# Recognition of a Deltaproteobacteria endonuclease domain by a helical minibinder

The surface covered by the binder comprised an arginine-rich helix with exposed leucines, a small hydrophobic patch on neighboring strands, and several loops. It belonged to an endonuclease domain-containing protein from a Deltaproteobacteria bacterium.

Target sequence: MSKANRFTLRERARQLRRDQTVAEKTLWARLRSRQLNGFKFRRQFVIGHFITDFCCCKQRLVVVEIDGGQHASKTATDETRSAFLRSRGYKVLRFWDNEVFENIDGVLEQIAQALNDAARNQNPHPFPSPSGRGL

Starting binder, 83 residues: SAVERQIRYFRESVAAGASALELVGLLNGLLNMEGFTDKQGEELLTKMLDNYSLEAFREVRKEPLSRQMKKIADVLIDVKENQ

A model of the two together, with the target as the first chain:
């Protein structure tokens, strides 16, 4: 193809860059500020070499939102990412964008259940540990 | 910052001979990060173009990729084809 392409490399980089999706904003609005049972979530938290959408790192829970709505699609890097996170002791929950829009309460219930299970395993008492005790 | 640490990891990965697929995945993550700039994106695309062949990017394109990863690979292929 000719070098008369109308876009510079900087312009191509701009076109590739994404803002946080509406689904990501919607879910963050419900996770931030310890709103979900006092658990601390971080956005775009890095674990090893992978950037996670949301992480409650003390309970080792990663929440990933999946763009595009294809249920069976796995990318070439998805398995490597998930295997790495699991090898570091993380549980990974994955939600489609439409699940966040259509059933945010169900999404939050699944996240809360996973956090309670993780807290119970870290503390064998019948009551969950208070969140935010990271060390 | 987290962006700067991830950019450093990206550059180190290039120097260590990481696959083009791995780098497309890293760039895909960085493109979603708050604070990642167009200039930084240009710099990392340049790094990939300087260190990887057209054939390497075509091999990436044969993998099952997300919509965004396909766009990244296609930019790299297009730029290489027009060099």
């Amino acid at each position: 193809m000719s070098k008369a392409n109308r876009f510079t490399l900087r312009e191509r980089a701009r076109q590739l860059r994404r803002d946080q999706t509406v689904a990501e904003k919607t879910l963050w609005a419900r996770l931030r500020s310890r709103q979900l049972n006092g658990f601390k979530f971080r956005r775009q938290f890095v674990i090893g070499h992978f950037i996670t959408d949301f992480c409650c790192c003390k309970q080792r829970l990663v929440v990933v939102e999946i763009d595009g709505g294809q249920h069976a699609s796995k990318t070439a890097t998805d398995e490597t990412r998930s295997a790495f996170l699991r090898s570091r002791g993380y549980k990974v929950l994955r939600f489609w964008d439409n699940e966040v829009f259509e059933n945010i309460d169900g999404v939050l219930e699944q996240i809360a259940q996973a956090l309670n299970d993780a807290a119970r395993n870290q503390n064998p008492h019948p009551f969950p540990s208070p969140s935010g005790r990271g060390l | 910052s987290a962006v700067e640490r991830q950019i450093r990891y990206f550059r180190e990965s290039v120097a260590a001979g990481a696959s083009a697929l791995e780098l497309v995945g890293l760039l895909n993550g960085l493109l979603n990060m708050e604070g990642f700039t167009d200039k930084q994106g240009e710099e990392l695309l340049t790094k990939m173009l300087d260190n990887y062949s057209l054939e390497a990017f075509r091999e990436v394109r044969k993998e099952p990729l997300s919509r965004q990863m396909k766009k990244i690979a296609d930019v790299l292929i297009d730029v290489k084809e027009n060099q």

Nothing was measured: all structures and outcomes here were computed predictions. Every mutation was in the binder, and each design was compared with the baseline, the best design up to that point.

## 1. Positions 9, 31, 68 and 72

This design changed tyrosine 9 to arginine, leucine 31 to phenylalanine, glutamine 68 to methionine and isoleucine 72 to histidine. Tyr9 had hydrogen-bonded to target His49, and the others had contacted the target's Leu16–Arg18 stretch. The modelled interaction got weaker. Phe31 reached target Ala13, but the hydrogen bonds from positions 9 and 68 disappeared, a plausible cost.

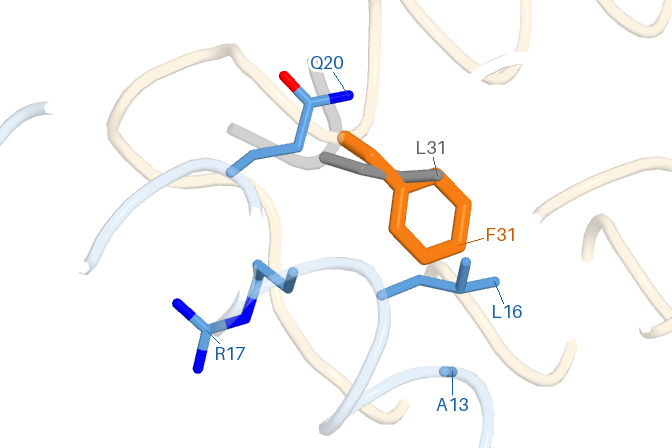
Leucine 31 to phenylalanine near target Ala13, Leu16 and Arg17, with the old side chain gray, the new orange and target residues blue. The close-ups each come from a single predicted structure, whose polar contacts are dashed; the description keeps to bonds found in a majority of the models.

## 2. Positions 30, 31, 63 and 68

The mutations were leucine 30 to arginine, leucine 31 to isoleucine, glutamate 63 to asparagine and glutamine 68 to arginine. The originals had bordered target Ile51, Leu16, Ala76 and Arg18, respectively. Binding became far less likely, by the model, and no reliable pose emerged. Added positive charge may have suited neither the hydrophobic patch nor the target's arginines.

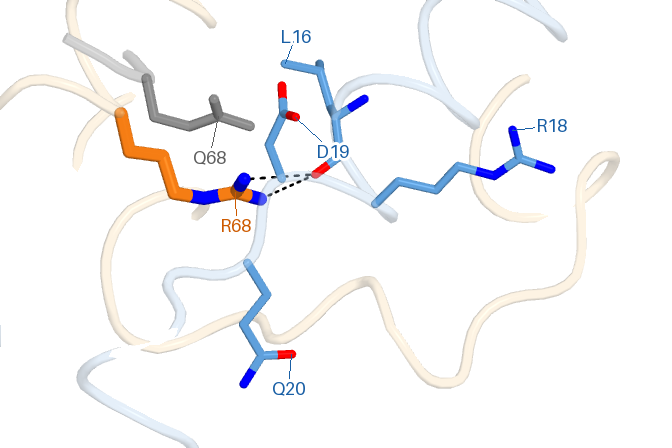
Glutamine 68 to arginine near target Leu16 and Arg18.

## 3. Positions 38 and 82

Aspartate 38 to lysine was paired with asparagine 82 to glutamate. Asp38 had formed salt bridges with target Arg14 and Arg17, while Asn82 lacked a regular partner. The pair was computed to be strongly unfavorable, leaving the binder's placement uncertain. Repulsion between lysine and the arginines seemed the likeliest cause.

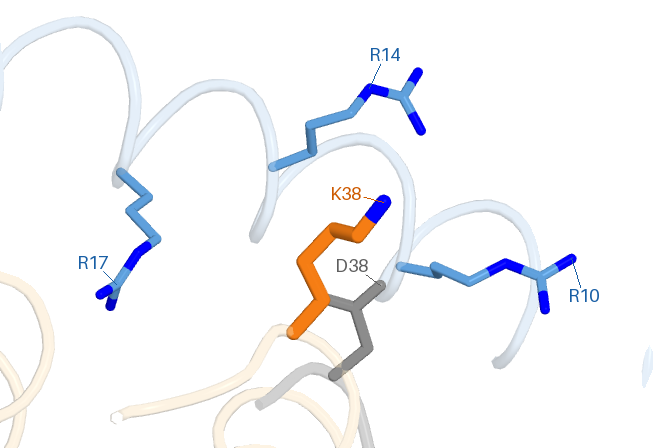
Aspartate 38 to lysine beside target Arg10, Arg14 and Arg17.

## 4. Positions 6, 38, 71 and 82

This design combined glutamine 6 to methionine, aspartate 38 to glutamate, lysine 71 to tyrosine and asparagine 82 to histidine. Gln6 had covered target Val46 and Ile51, and Lys71 had grazed target Leu16. It underperformed badly in silico, without a dependable pose. Keeping the negative charge at 38 was not enough, and no single cause could be identified.

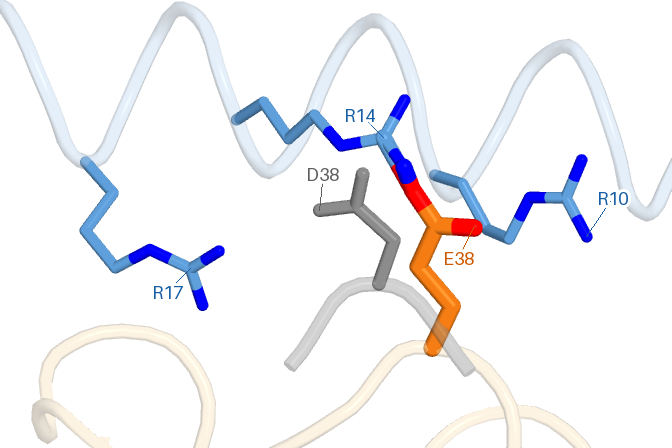
Aspartate 38 to glutamate beside target Arg10, Arg14 and Arg17.

## 5. Positions 21, 38, 69 and 81

Next came leucine 21 to tyrosine, aspartate 38 to leucine, methionine 69 to phenylalanine and glutamate 81 to lysine. Leu21 had rested against target Ala76 and Thr77, with Met69 nearby and Glu81 free of the target. The set was expected to reduce affinity. Tyr21 hydrogen-bonded to Thr77, but the binder shifted and its Pro64 lost a backbone hydrogen bond to Ala76. The larger rings may have disturbed that edge.

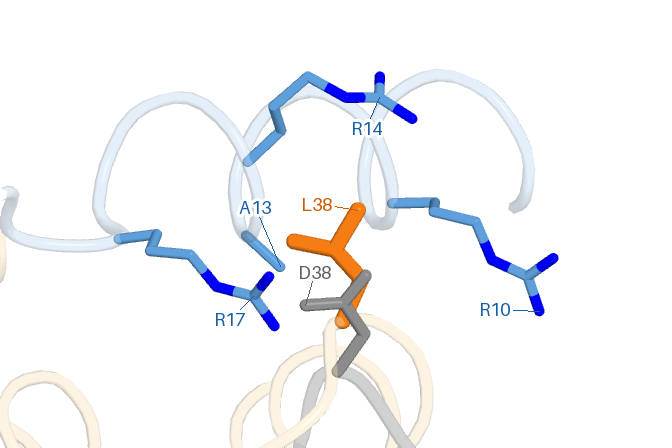
Aspartate 38 to leucine beside target Ala13, Arg14 and Arg17.

## 6. Position 36

The sole mutation, phenylalanine 36 to glutamine, altered a loop residue that had only brushed target Arg17. It was computed to be favorable and entered the baseline. Gln36 stayed near Arg17, so contacts did not explain the gain; a polar side chain may simply have suited this loop better.

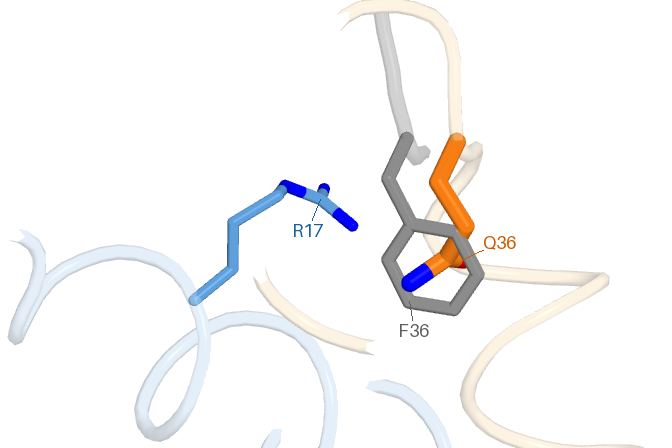
Phenylalanine 36 to glutamine near target Arg17.

## 7. Position 64

Proline 64 to isoleucine replaced a residue that had lain against target Ala76 and shared a backbone hydrogen bond with it. The design was much less likely to bind, by the model, which could not place it confidently. Proline's ring restricts the backbone and probably held this loop in shape for pairing.

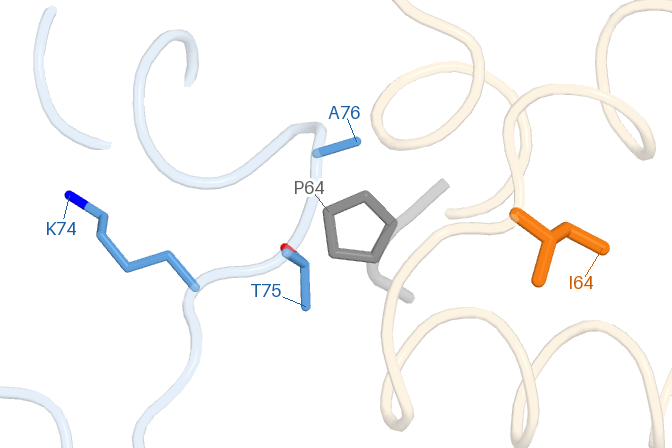
Proline 64 to isoleucine, overlaid on the earlier pose, near target Thr75 and Ala76.

## 8. Positions 65 and 67

Leucine 65 to arginine accompanied arginine 67 to glutamine. Leu65 had skimmed target Thr75, and Arg67 had touched target Gly68. This design underperformed in silico. Arg65 formed a salt bridge with target Asp78, but the binder's Leu21 and Pro64 let go of target Ala76, apparently a poor exchange.

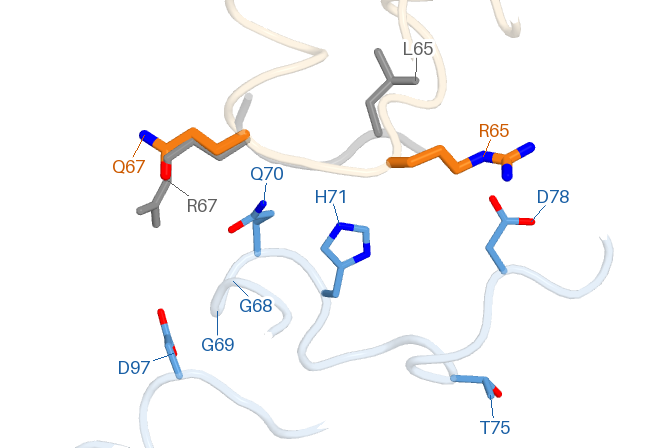
Leucine 65 to arginine and arginine 67 to glutamine near target Gly68, Thr75 and Asp78.

## 9. Positions 6, 23, 26 and 31

The mutations were glutamine 6 to valine, leucine 23 to methionine, leucine 26 to phenylalanine and leucine 31 to phenylalanine. Gln6 had hydrogen-bonded to the backbone of target His49, Leu26 had grazed that residue, Leu31 had met target Leu16, and Leu23 had no partner. The modelled interaction got stronger, and all four were carried forward.

Val6 and Phe26 together covered target Val46, His49 and Ile51, while Phe31 spread across target Ala13, Leu16 and Arg17. Fuller burial of nonpolar surface probably helped, although no mutation could be credited alone.

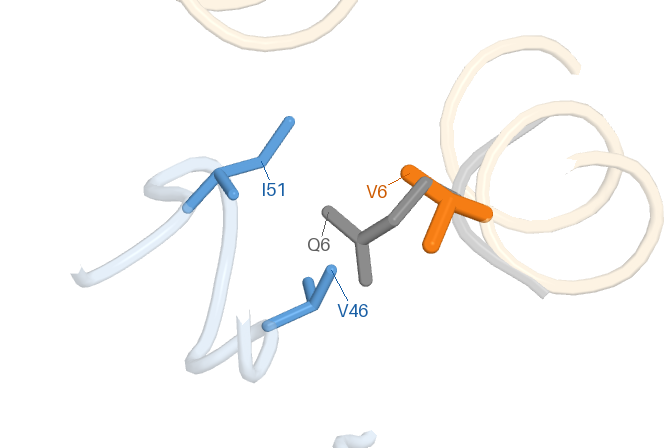
Glutamine 6 to valine near target Val46 and Ile51, with the old binder overlaid on the new pose.

## 10. Position 38

Aspartate 38 to serine altered a residue that touched target Arg10 and Arg14 and formed a salt bridge with Arg17. The mutation was computed to be roughly neutral and was not kept. Ser38 touched only Arg10, suggesting that the salt bridge contributed little, as is common for exposed ion pairs.

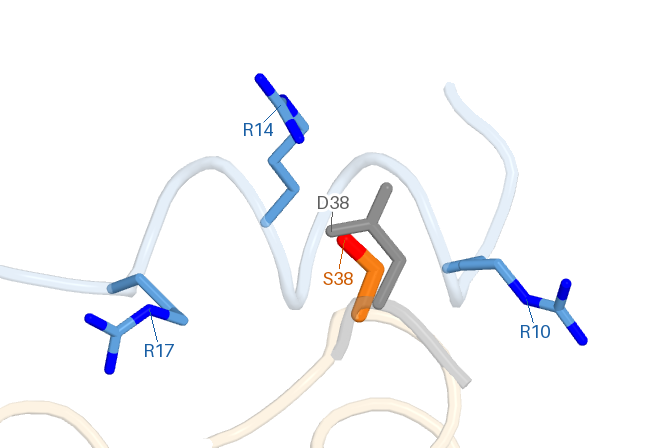
Aspartate 38 to serine beside target Arg10, Arg14 and Arg17.

## 11. Positions 38 and 73

Aspartate 38 to serine, facing the same arginines, was now joined by alanine 73 to valine, at a site without lasting target contact. The pair was expected to enhance affinity and passed into the baseline. Binder Tyr9 and Ser13 settled against target His49. Since serine alone had been neutral, Val73 was the likely contributor, perhaps by firming the binder's fold.

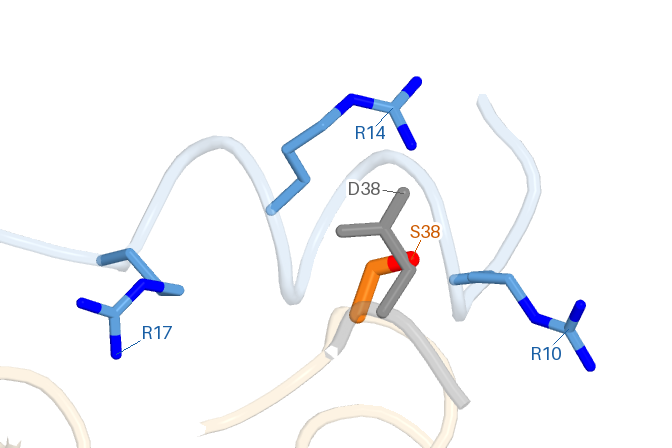
Aspartate 38 to serine, in the double mutant, beside target Arg10, Arg14 and Arg17.

## 12. Position 57

Phenylalanine 57 to leucine changed a fourth-helix residue that lay outside the interface. Modelled binding became far weaker, with no trustworthy pose. The ring may have supported the helical bundle from within.

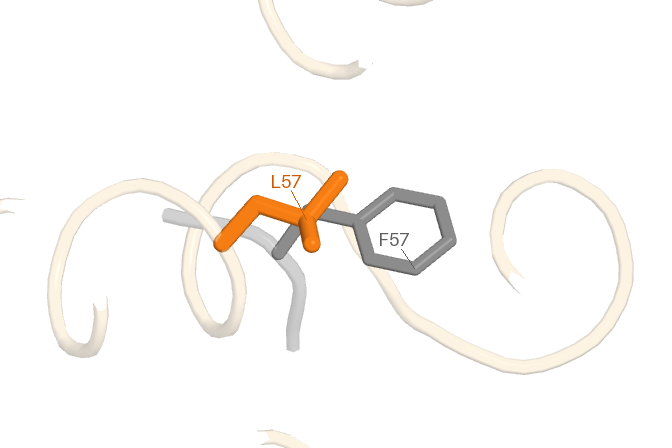
Phenylalanine 57 to leucine, with no target residue close enough to draw.

## 13. Position 47

Lysine 47 to glutamate reversed a third-helix charge that had no consistent target partner. The mutation was computed to be highly unfavorable. Binder Phe31 and Met33 lost backbone hydrogen bonds with target Arg17, but the contacts did not explain so large an effect.

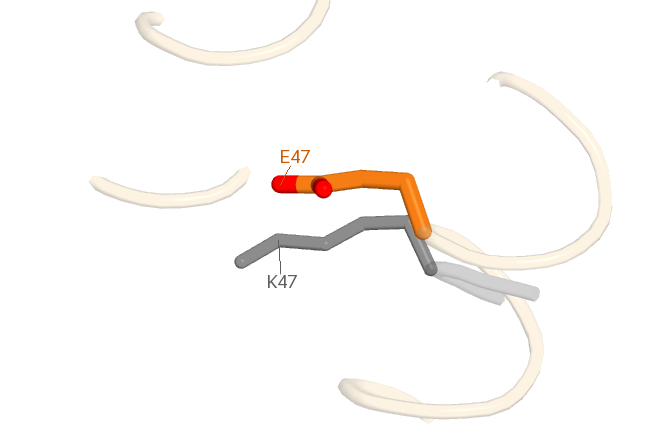
Lysine 47 to glutamate, with no target residue close enough to draw.

## 14. Positions 22, 29, 30 and 68

This design introduced glutamate 22 to arginine, glycine 29 to alanine, leucine 30 to proline and glutamine 68 to histidine. The first three sites had bordered target His49 or Ile51, and Gln68 had hydrogen-bonded to target Leu16 and Arg18. A large reduction in affinity was expected. His68 lost Arg18, and Pro30 scarcely reached Ile51. Proline may also have distorted the second helix.

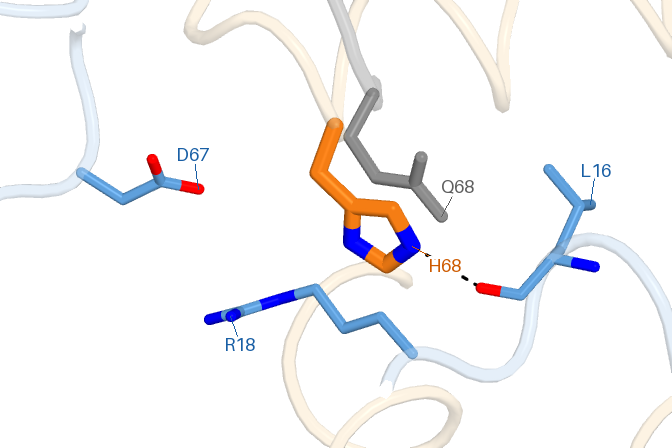
Glutamine 68 to histidine near target Leu16 and Arg18.

## 15. Positions 33, 34, 42 and 82

The mutations were methionine 33 to histidine, glutamate 34 to lysine, glutamate 42 to lysine and asparagine 82 to serine. Met33 had touched target Gln44 and Ile51, and the glutamates had paired with target Arg43 and Arg10, respectively. By the model, the design was less likely to bind. Both salt bridges vanished and Lys34 sat near Arg43, suggesting an electrostatic penalty.

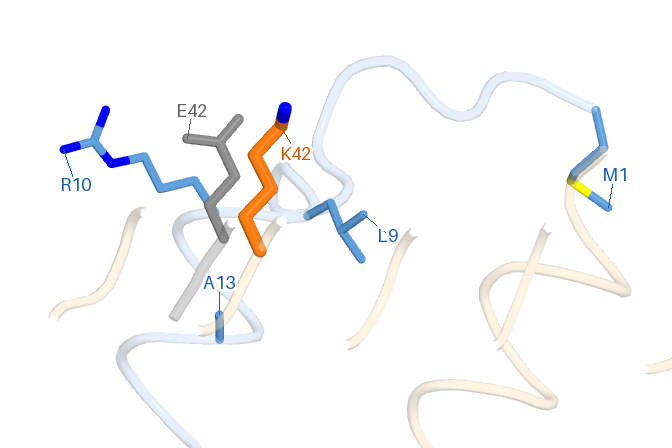
Glutamate 42 to lysine beside target Leu9 and Arg10.

## 16. Position 38

Serine 38 to aspartate restored the original residue where serine had touched target Arg10. The modelled interaction was essentially unchanged, and serine stayed. Salt bridges to target Arg14 and Arg17 returned without benefit, again pointing to Val73 as the source of design 11's gain.

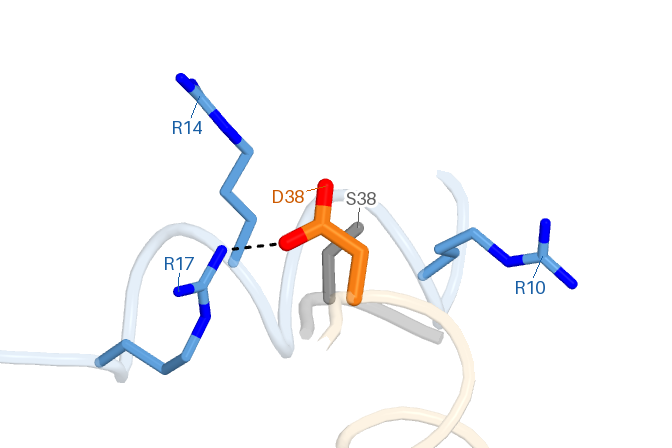
Serine 38 to aspartate beside target Arg10, Arg14 and Arg17.

## 17. Position 56

Alanine 56 to aspartate added a charge at a fourth-helix site clear of the target. It matched the baseline in silico and was not retained. Asp56 found no partner either, and presumably faced solvent.

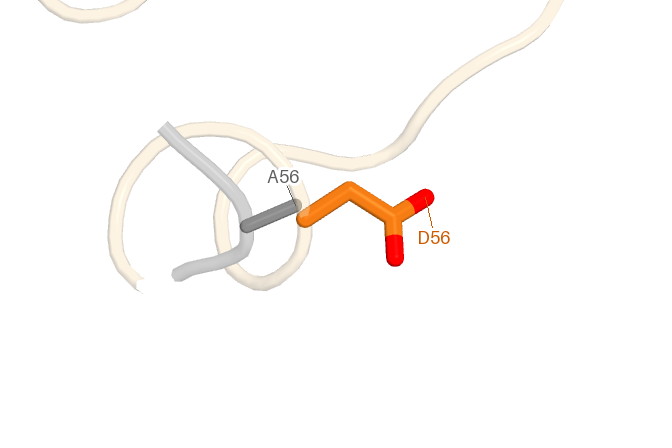
Alanine 56 to aspartate, with no target residue close enough to draw.

## 18. Position 6

Valine 6 to isoleucine added one carbon to a side chain resting on target Val46. The modelled interaction got much weaker. Ile6 also reached target Ile51, but binder Ser13 lost its hydrogen bond to target His49. The altered fit may have nudged the first helix, though the size of the loss remained unexplained.

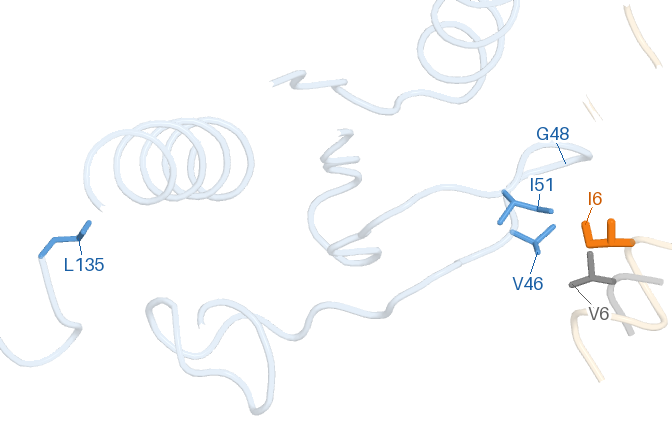
Valine 6 to isoleucine near target Val46, Gly48 and Ile51.

## 19. Positions 13, 26, 29 and 36

This design combined serine 13 to aspartate, phenylalanine 26 to asparagine, glycine 29 to isoleucine and glutamine 36 to tryptophan. Ser13 and Phe26 had held target His49, while Gly29 and Gln36 had grazed target Ile51 and Arg17, respectively. It substantially underperformed in silico. Trp36 gained contact with target Ala13, but the pose moved and positions 13 and 26 largely released His49, which probably mattered more.

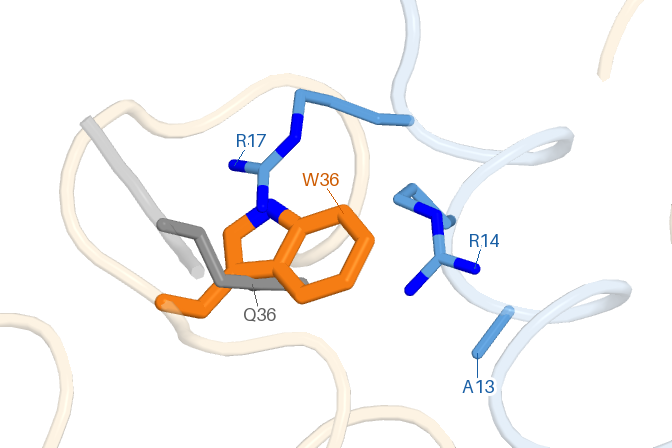
Glutamine 36 to tryptophan near target Ala13, Arg14 and Arg17.

## What the predictions favor

Design 11 was the best overall, far outperforming the start in silico with a confidently modelled interface. It carried the new residues Val6, Met23, Phe26, Phe31, Gln36, Ser38 and Val73.

Final binder: SAVERVIRYFRESVAAGASALEMVGFLNGLFNMEGQTSKQGEELLTKMLDNYSLEAFREVRKEPLSRQMKKIVDVLIDVKENQ

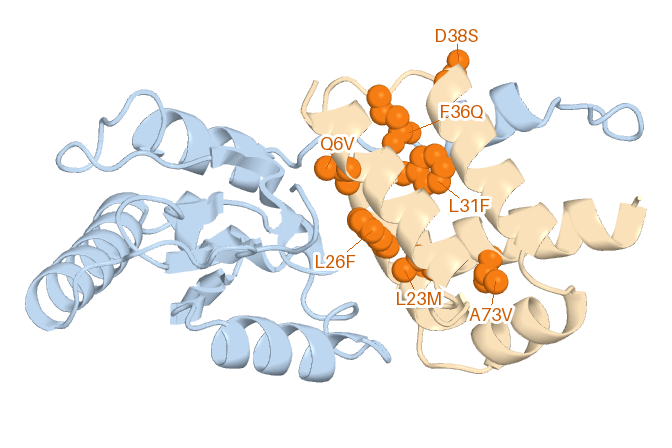
The final complex, target pale blue and binder pale orange, with side chains that differ from the start as orange spheres.

The predictions favored hydrophobic cover on two patches. Binder Val6, Phe26, Leu30 and Met33 covered the target's Val46–Ile51 region, with Tyr9 and Ser13 holding its His49. Binder Phe31, Leu45, Leu49, Ile72 and Val75 covered target Leu9, Ala13 and Leu16.

Around these patches, binder Glu34, Glu42 and Asp78 paired with target Arg43, Arg10 and Arg12. Binder Gln68 hydrogen-bonded to target Leu16 and Arg18, and Pro64 held target Ala76. Position 38 accepted serine or aspartate, and position 36 preferred glutamine to phenylalanine.

The predictions argued against isoleucine at 6 or 64 and, from combined mutations only, against positive charges facing the target's arginines or proline in the second helix. Away from the interface, they favored Val73 and leaving Lys47 and Phe57 intact.